Exploring side chain changes in a minibinder against HapK

The binder covers a patch of the bacterial REDY-like protein HapK where helices, strands and loops meet. Nonpolar side chains lie there among polar ones, alongside backbone groups available for hydrogen bonding. The binder is a 76-residue miniprotein that faces this surface with two helices.

Target sequence: MKERTLIVLFNLKDGVSEKDYEKWAKEVDIPIAGSLKSVRDFKLYRTEGIFGSDAVPPYQYIEVLDISDFDSLPNDIASEPKMNDVANKFQSLADSPIFLVTERFAG

Starting binder sequence: SLKEEIAAKKGRYKLAVAQYKEIVKGLEAEVKKLREDGELDDAEKLAPILNWFKGVLKDTKQALKEVLEVEAAVAQ

Predicted structure:
Amino acid sequence: MKERTLIVLFNLKDGVSEKDYEKWAKEVDIPIAGSLKSVRDFKLYRTEGIFGSDAVPPYQYIEVLDISDFDSLPNDIASEPKMNDVANKFQSLADSPIFLVTERFAG
Amino acid sequence: SLKEEIAAKKGRYKLAVAQYKEIVKGLEAEVKKLREDGELDDAEKLAPILNWFKGVLKDTKQALKEVLEVEAAVAQ
């Protein structure tokens, strides 16, 4: 089992409502992507600001996915027919998201 | 300011383009290796993921081009 934490950083595309995105994420993205066999947990965070600063944060949203077996993830995605629409919807809402594959080395 | 917004978008899009190029390169190599090894079912499961990242790379390159055009117009 190759455990990884997938971290996704993004802003919404111009014109996309935060309320509309958050509703879709709670009702569709998390239930479907979070149900994949290798996904143990799927948390989504809204950035409230930079610590100690009024500057605009570089990313408005952060996804944190706890992946129990990263090598199985492509097969799990392929085995869920709804994931194609979820991925396409995410692409329509998120402005060039950054995908970080991390390994917990402490904690 | 508008200049700060342009600079921030330019930086984010450049970062995203660089990462998507590497993701696409890695996925292309993996699909090729799976096909050469006869793991055709596994290769076909990766292909939609590769195509998705190719689409995002294309969109991000276009977004970067547009930001650079705006930057040039503002510098006038």

All structures and effects on binding described here are computed estimates, presumably reasonable but never measured. Each mutant is made from, and compared with, the best design so far, called the template. Changes always refer to binder residues.

1. The R12I mutant looks like a far worse binder than the template in the prediction. Arg12, in helix 1, rests against Tyr59 in a target loop, and with the shorter, branched isoleucine the binder cannot be placed reliably. Losing arginine's reach or charge may be costly in this sequence context. Arg12 stays.

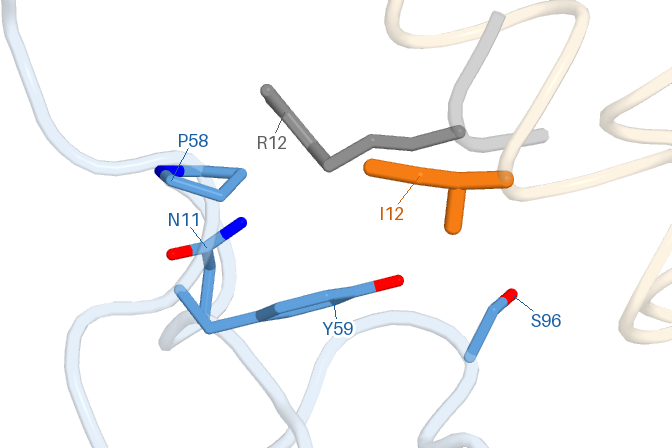
R12I near target Pro58 and Tyr59, with the old side chain in gray, the new one in orange and target residues in blue. Dashes in these pictures mark polar contacts in a single prediction; a bond that most other predictions lack is treated as absent in the text.

2. The short version for W52D: much weaker predicted binding. Trp52, in helix 2, lies against target Ala87, Phe90, Gln91 and Phe99 and forms a hydrogen bond to the Ala87 backbone. The mutant has no dependable bound structure, but a small, charged aspartate is presumably a poor substitute in such nonpolar surroundings.

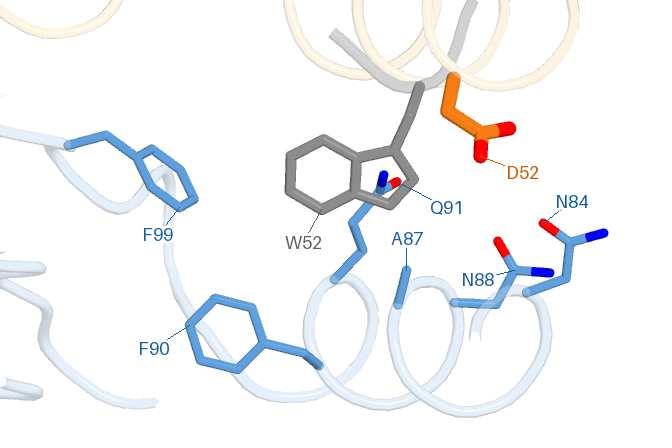
W52D among target Ala87, Phe90, Gln91 and Phe99.

3. W52T is predicted to weaken binding. Threonine makes a hydrogen bond to target Asn88 but keeps none of the tryptophan's contacts. Elsewhere, binder Gln19 gains contact with target Phe99, while Lys9, Lys45 and Leu46 lose their contacts with target Asp14, Asn75 and Pro74, respectively. One polar contact apparently cannot replace a broad ring surface, and Trp52 stays.

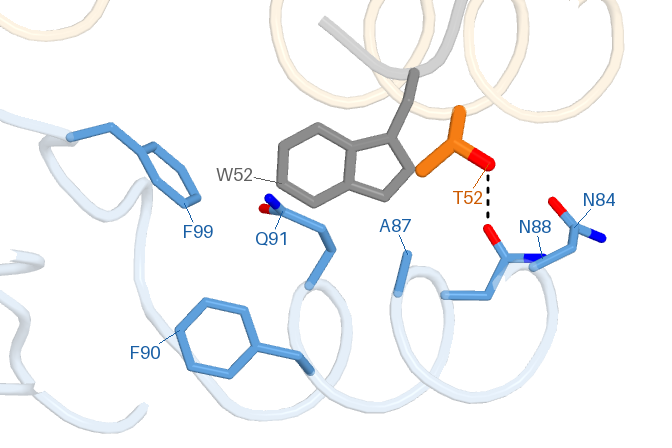
W52T with target Ala87, Asn88, Phe90 and Phe99.

4. Y20F is expected to yield a far looser binder. Tyr20, in helix 1, touches target Phe99 and forms a hydrogen bond to the backbone of target Pro97. Phenylalanine lacks only the hydroxyl, yet no convincing complex emerges. This suggests that the hydrogen bond matters more here than the ring.

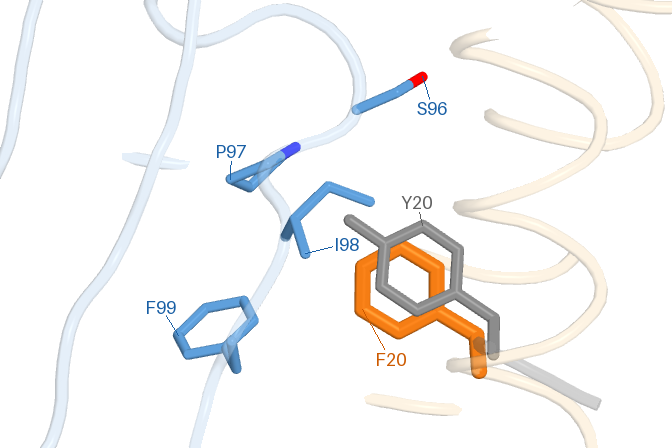
Y20F beside target Pro97 and Phe99.

5. The modelled interaction of the Q62K mutant keeps about the strength of the template's. Neither glutamine nor lysine at this helix 2 position makes a lasting contact with the target, which probably explains why the added charge matters so little. The change is not kept.

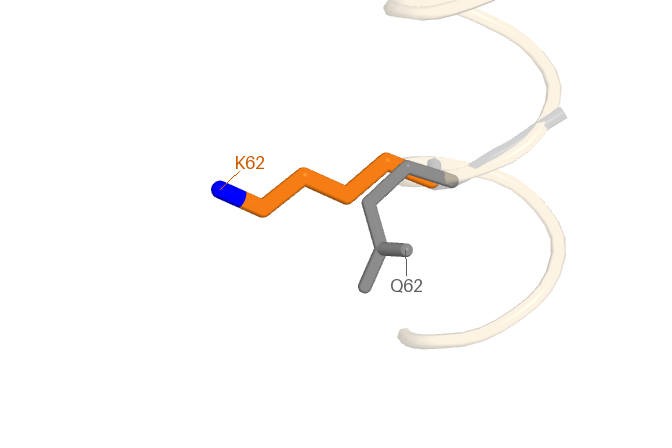
Q62K, with no target residue near enough to be drawn.

6. The K45F mutant looks like a much poorer binder in the model. Lys45, in helix 2, lies against Asn75 and Ala78 on a target helix, whereas the mutant finds no well-defined position on HapK. A rigid ring may fit badly where a flexible chain with a charged tip sat. The starting design remains the template.

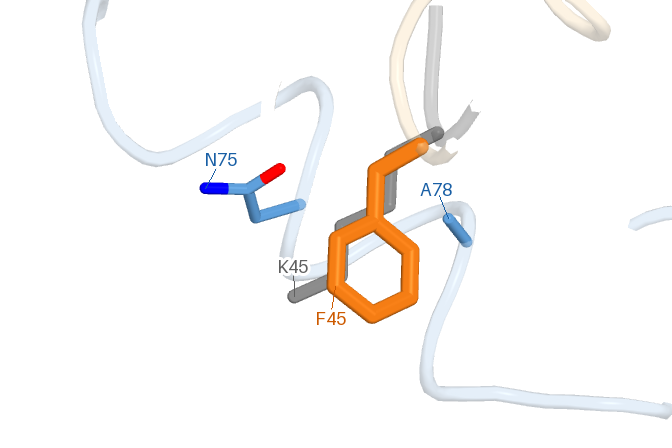
K45F next to target Asn75 and Ala78.

7. For Y20Q, the prediction in short is far better binding. Glutamine preserves the hydrogen bond to the target's Pro97 backbone while giving up the ring's contact with Phe99. Binder Arg12, Ala16 and Ile23 now meet target Pro58, Ser96 and Phe99, respectively, although Thr60 loses its hydrogen bond to target Ser96. A slimmer hydrogen bond donor plausibly lets helix 1 settle closer. This mutant becomes the template.

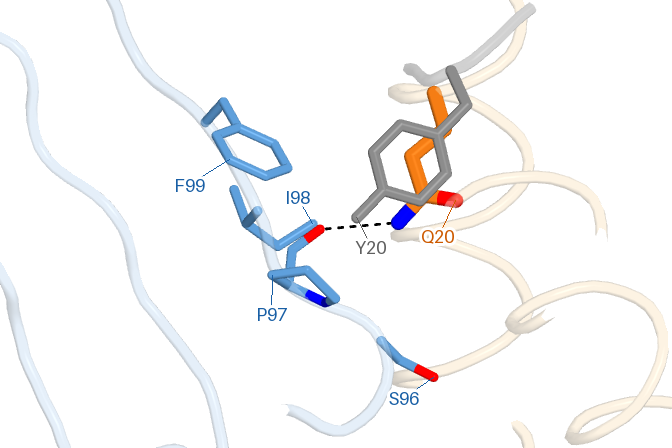
Y20Q alongside target Ser96, Pro97, Ile98 and Phe99.

8. V56S weakens the computed binding. Val56, in helix 2, fits against target Gln91 and Pro97, which the smaller serine only grazes. Binder Gly55 and Asp59 also lose hydrogen bonds to target Gln91, though the Trp52 backbone gains one. Valine's nonpolar bulk seems to support the polar contacts around it, and it is retained.

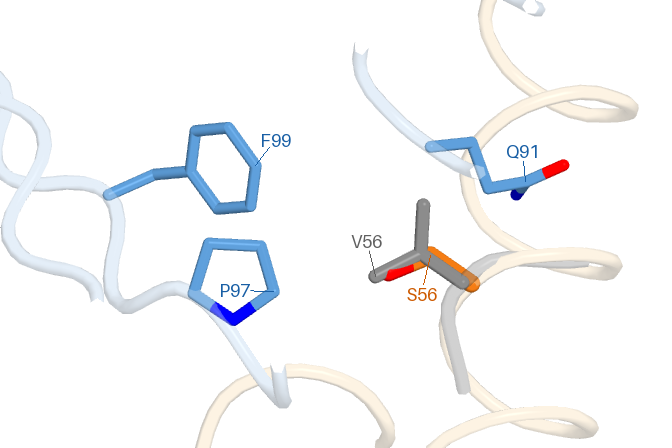
V56S facing target Gln91, Pro97 and Phe99.

9. R12P, Q20R and A63L together are predicted to yield a much looser binder. In the template, Arg12 and Gln20 form hydrogen bonds to the target backbone at Pro58 and Pro97, and Ala63, in helix 2, just brushes target Asp95. The mutant gives no trustworthy complex. Proline may distort helix 1 and the larger side chains may crowd the interface, but these effects cannot be separated.

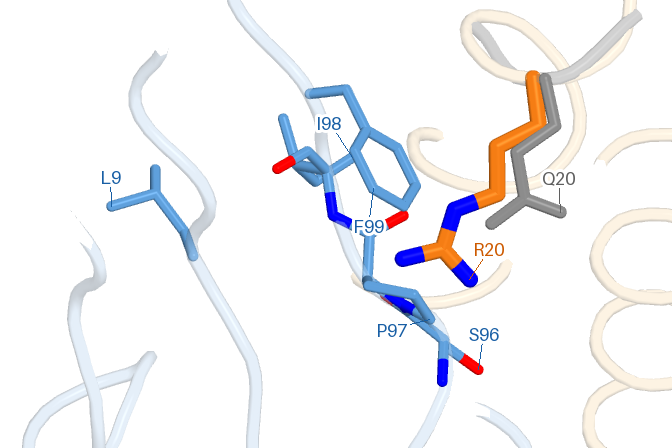
Q20R near target Ser96, Pro97 and Phe99, with the mutant laid onto the template's pose.

10. With Q19N, the predicted interaction gains strength over the template. Gln19, in helix 1, contacts Ile98 and Phe99 on a target strand and forms a hydrogen bond to the Phe99 backbone. Asparagine keeps that bond and the Ile98 contact but no longer leans on Phe99. The contacts alone do not explain the gain, though a shorter side chain may lose less freedom on binding. Q19N joins Y20Q in the template.

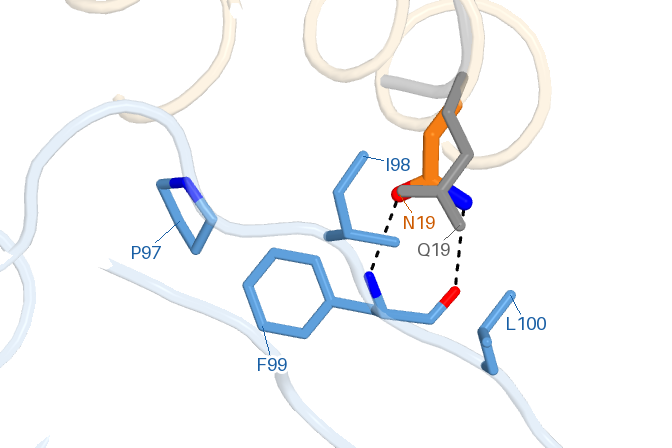
Q19N beside target Ile98, Phe99 and Leu100.

11. The mutant carrying R12P, G55P and V56S looks far worse than the template in modelled binding. Position 12 loses its hold on target Pro58 and scarcely reaches Tyr59. In helix 2, Pro55 lacks glycine's backbone hydrogen bond to target Gln91, Ser56 only skims target Gln91 and Pro97, and Trp52 parts from target Phe90. A proline in each helix probably adds to the cost already seen for V56S alone.

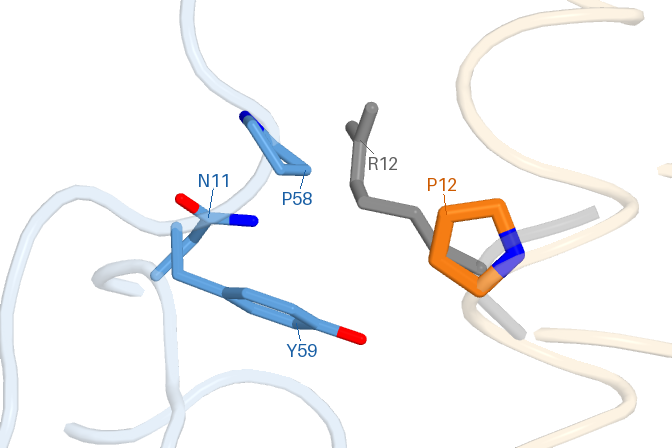
R12P near target Asn11, Pro58 and Tyr59.

12. The short version for Y13L, N19Q and W52F: much worse binding is expected. In helix 1, Leu13 still touches target Ser96 but loses tyrosine's hydrogen bond and packing with target Asp95, while Gln19 regains contact with target Phe99. Phe52 keeps most of tryptophan's packing, without the target Gln91 contact or the bond to Ala87, and binder Lys45 gains a hydrogen bond to target Asn75. N19Q undoes a favorable change, but this mutant cannot show how the loss is shared.

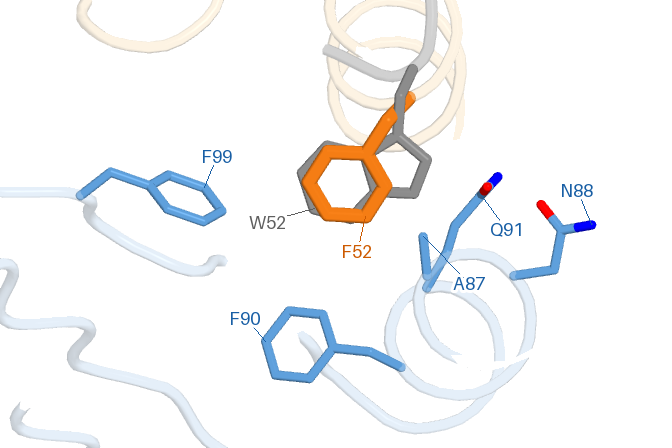
W52F among target Ala87, Phe90, Gln91 and Phe99.

13. Combining R12S, L15F and K45L weakens predicted binding. Ser12 loses arginine's contacts with target Pro58 and Tyr59. Phe15, in helix 1, rests on target Ile98 as leucine did, and Leu45 touches target Asn75 but no longer Ala78. The shorter reach at positions 12 and 45 is a possible cause, though no change is isolated. The template stands.

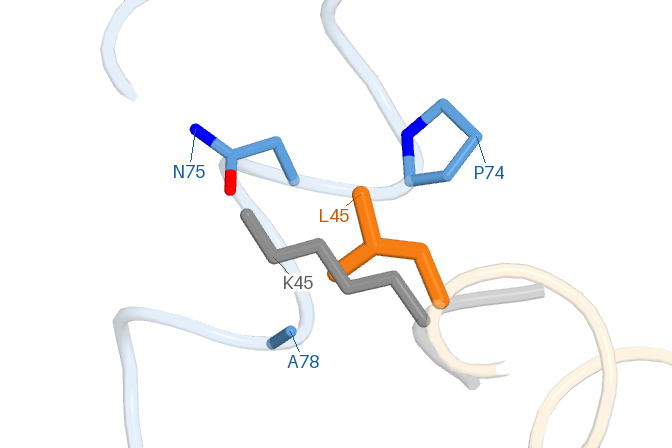
K45L beside target Pro74, Asn75 and Ala78.

14. Q20F, applied to this template, yields a far looser binder in the calculation. Phenylalanine cannot make glutamine's hydrogen bond to the target's Pro97 backbone, and the binder's placement becomes uncertain, as in mutant 4. Seeing this in two backgrounds strengthens the case for a hydrogen bond donor at position 20.

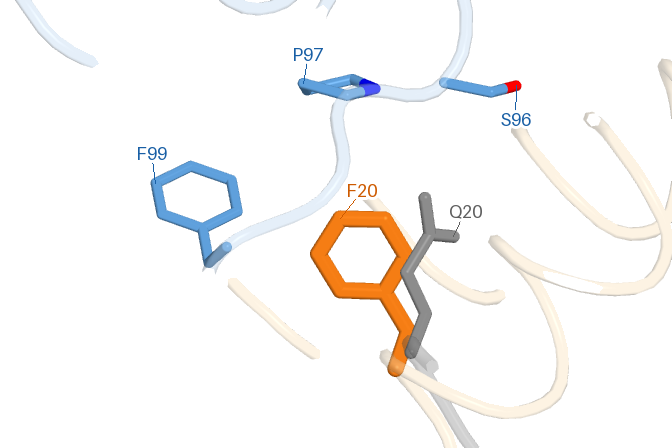
Q20F with target Ser96, Pro97 and Phe99.

15. With A16L, I23S and K45R, the modelled interaction loses a great deal of strength. In the template, Ala16 and Ile23 of helix 1 sit against target Ser96 and Phe99, respectively, and Lys45 against target Asn75 and Ala78. The mutant has no reliable bound arrangement. Leucine could overfill a tight space, serine could leave Phe99 uncovered, or arginine could fit less well than lysine. None is carried forward.

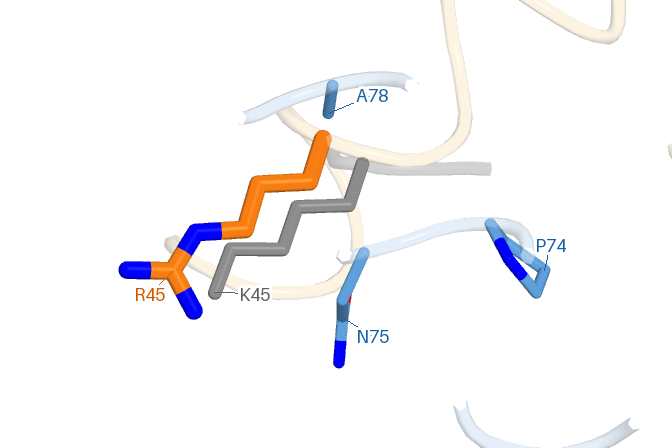
K45R near target Pro74, Asn75 and Ala78.

16. The mutant combining A8R, R12I and Y13K looks like a better binder in the prediction. In helix 1, Arg8 reaches target Val56, where alanine had no stable contact. Ile12 keeps the packing on target Pro58 but loses the backbone hydrogen bond and the Tyr59 contact. Binder Lys13 trades tyrosine's contacts for a salt bridge with target Asp95, and Ala16 gains contact with target Ile98. R12I alone was very unfavorable in mutant 1, so its effect seems to depend on its neighbors or on the changes adopted since. All three changes enter the template, with none credited individually.

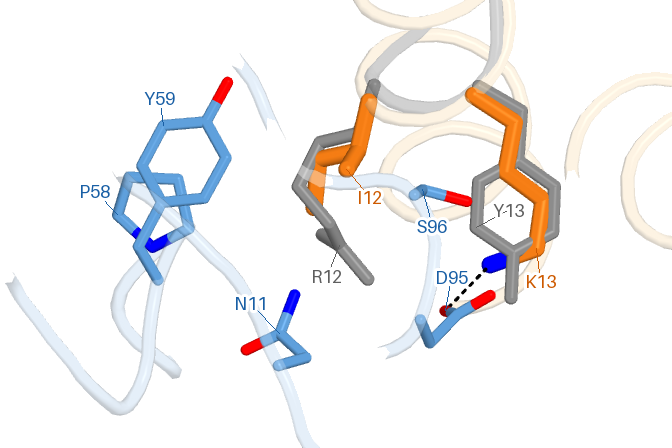
R12I and Y13K with target Pro58, Tyr59, Asp95 and Ser96.

17. L46I leaves predicted binding essentially unchanged. Leucine and isoleucine at this helix 2 position both lie against target Pro74, suggesting that the contact accepts either shape of a medium-sized nonpolar side chain. The template keeps Leu46.

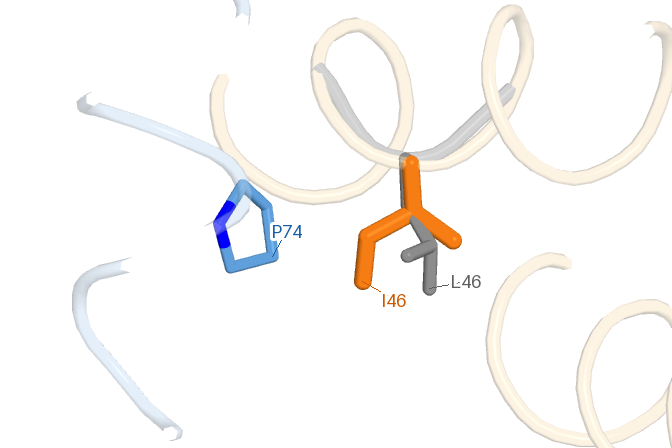
L46I next to target Pro74.

18. W52F on its own yields a binder computed to be about equivalent to the template. Phenylalanine still meets target Ala87, Phe90 and Phe99, but loses the Gln91 contact and the hydrogen bond to Ala87. Binder Lys45 gains a hydrogen bond to target Asn75, and Ala16 loses touch with target Ile98. Set beside W52D and W52T, this suggests that aromatic packing is the main need here. It also points to Y13L and N19Q as likelier sources of the loss in mutant 12, although that template differed. Trp52 is retained.

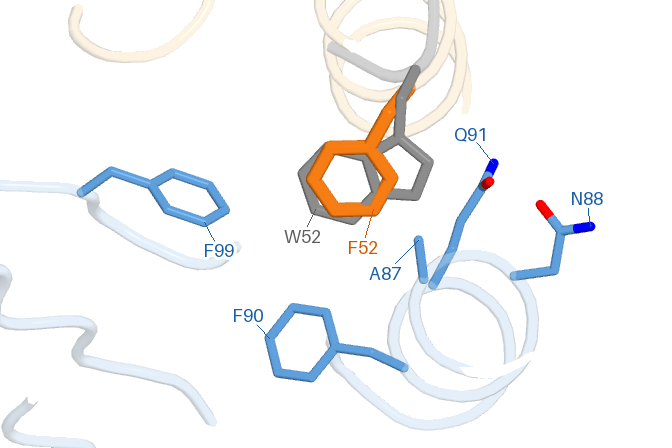
W52F surrounded by target Ala87, Asn88, Phe90, Gln91 and Phe99.

The best design overall is mutant 16, which carries A8R, R12I, Y13K, Q19N and Y20Q. It is predicted to bind far better than the starting design, and its interface is modelled with confidence.

Final binder sequence: SLKEEIARKKGIKKLAVANQKEIVKGLEAEVKKLREDGELDDAEKLAPILNWFKGVLKDTKQALKEVLEVEAAVAQ

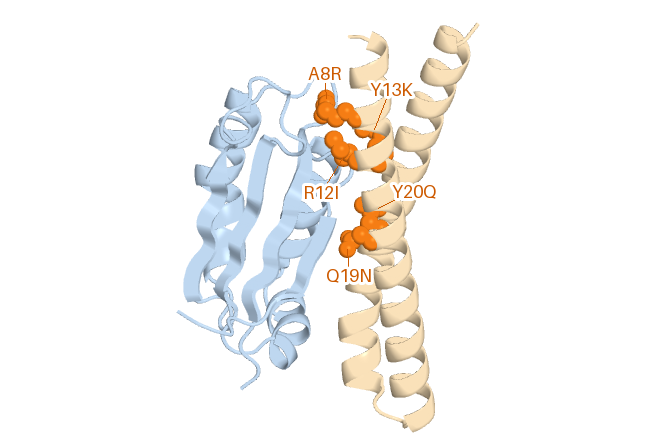
The final complex, with the target in pale blue, the binder in pale orange and the side chains that differ from the start as orange spheres.

Along binder helix 1, the predictions favor compact side chains that form hydrogen bonds to the target backbone: Gln20 to Pro97 and Asn19 to Phe99. Around them, a small Ala16 fits against target Ser96 and Ile98, and a nonpolar Ile23 covers target Phe99. Binder Arg8, Ile12 and Lys13 are favored as a set, meeting the target loops at Val56, Pro58 and Asp95.

Along helix 2, the predictions favor an aromatic ring at position 52, either tryptophan or phenylalanine, against target Ala87, Phe90 and Phe99. They also favor valine over serine at 56 and a flexible lysine at 45, and accept leucine or isoleucine at 46. Binder Ile49 and Phe53 add nonpolar contacts with target Pro74 and Phe99, and Asp59 links to the target's Gln91 and Lys13, though these three binder positions were never varied.

The changes to avoid, on these predictions, are phenylalanine at 20 or 45, small polar or charged residues at 52, and serine at 56. Prolines within the helices also look risky, although they appear only in combination with other changes.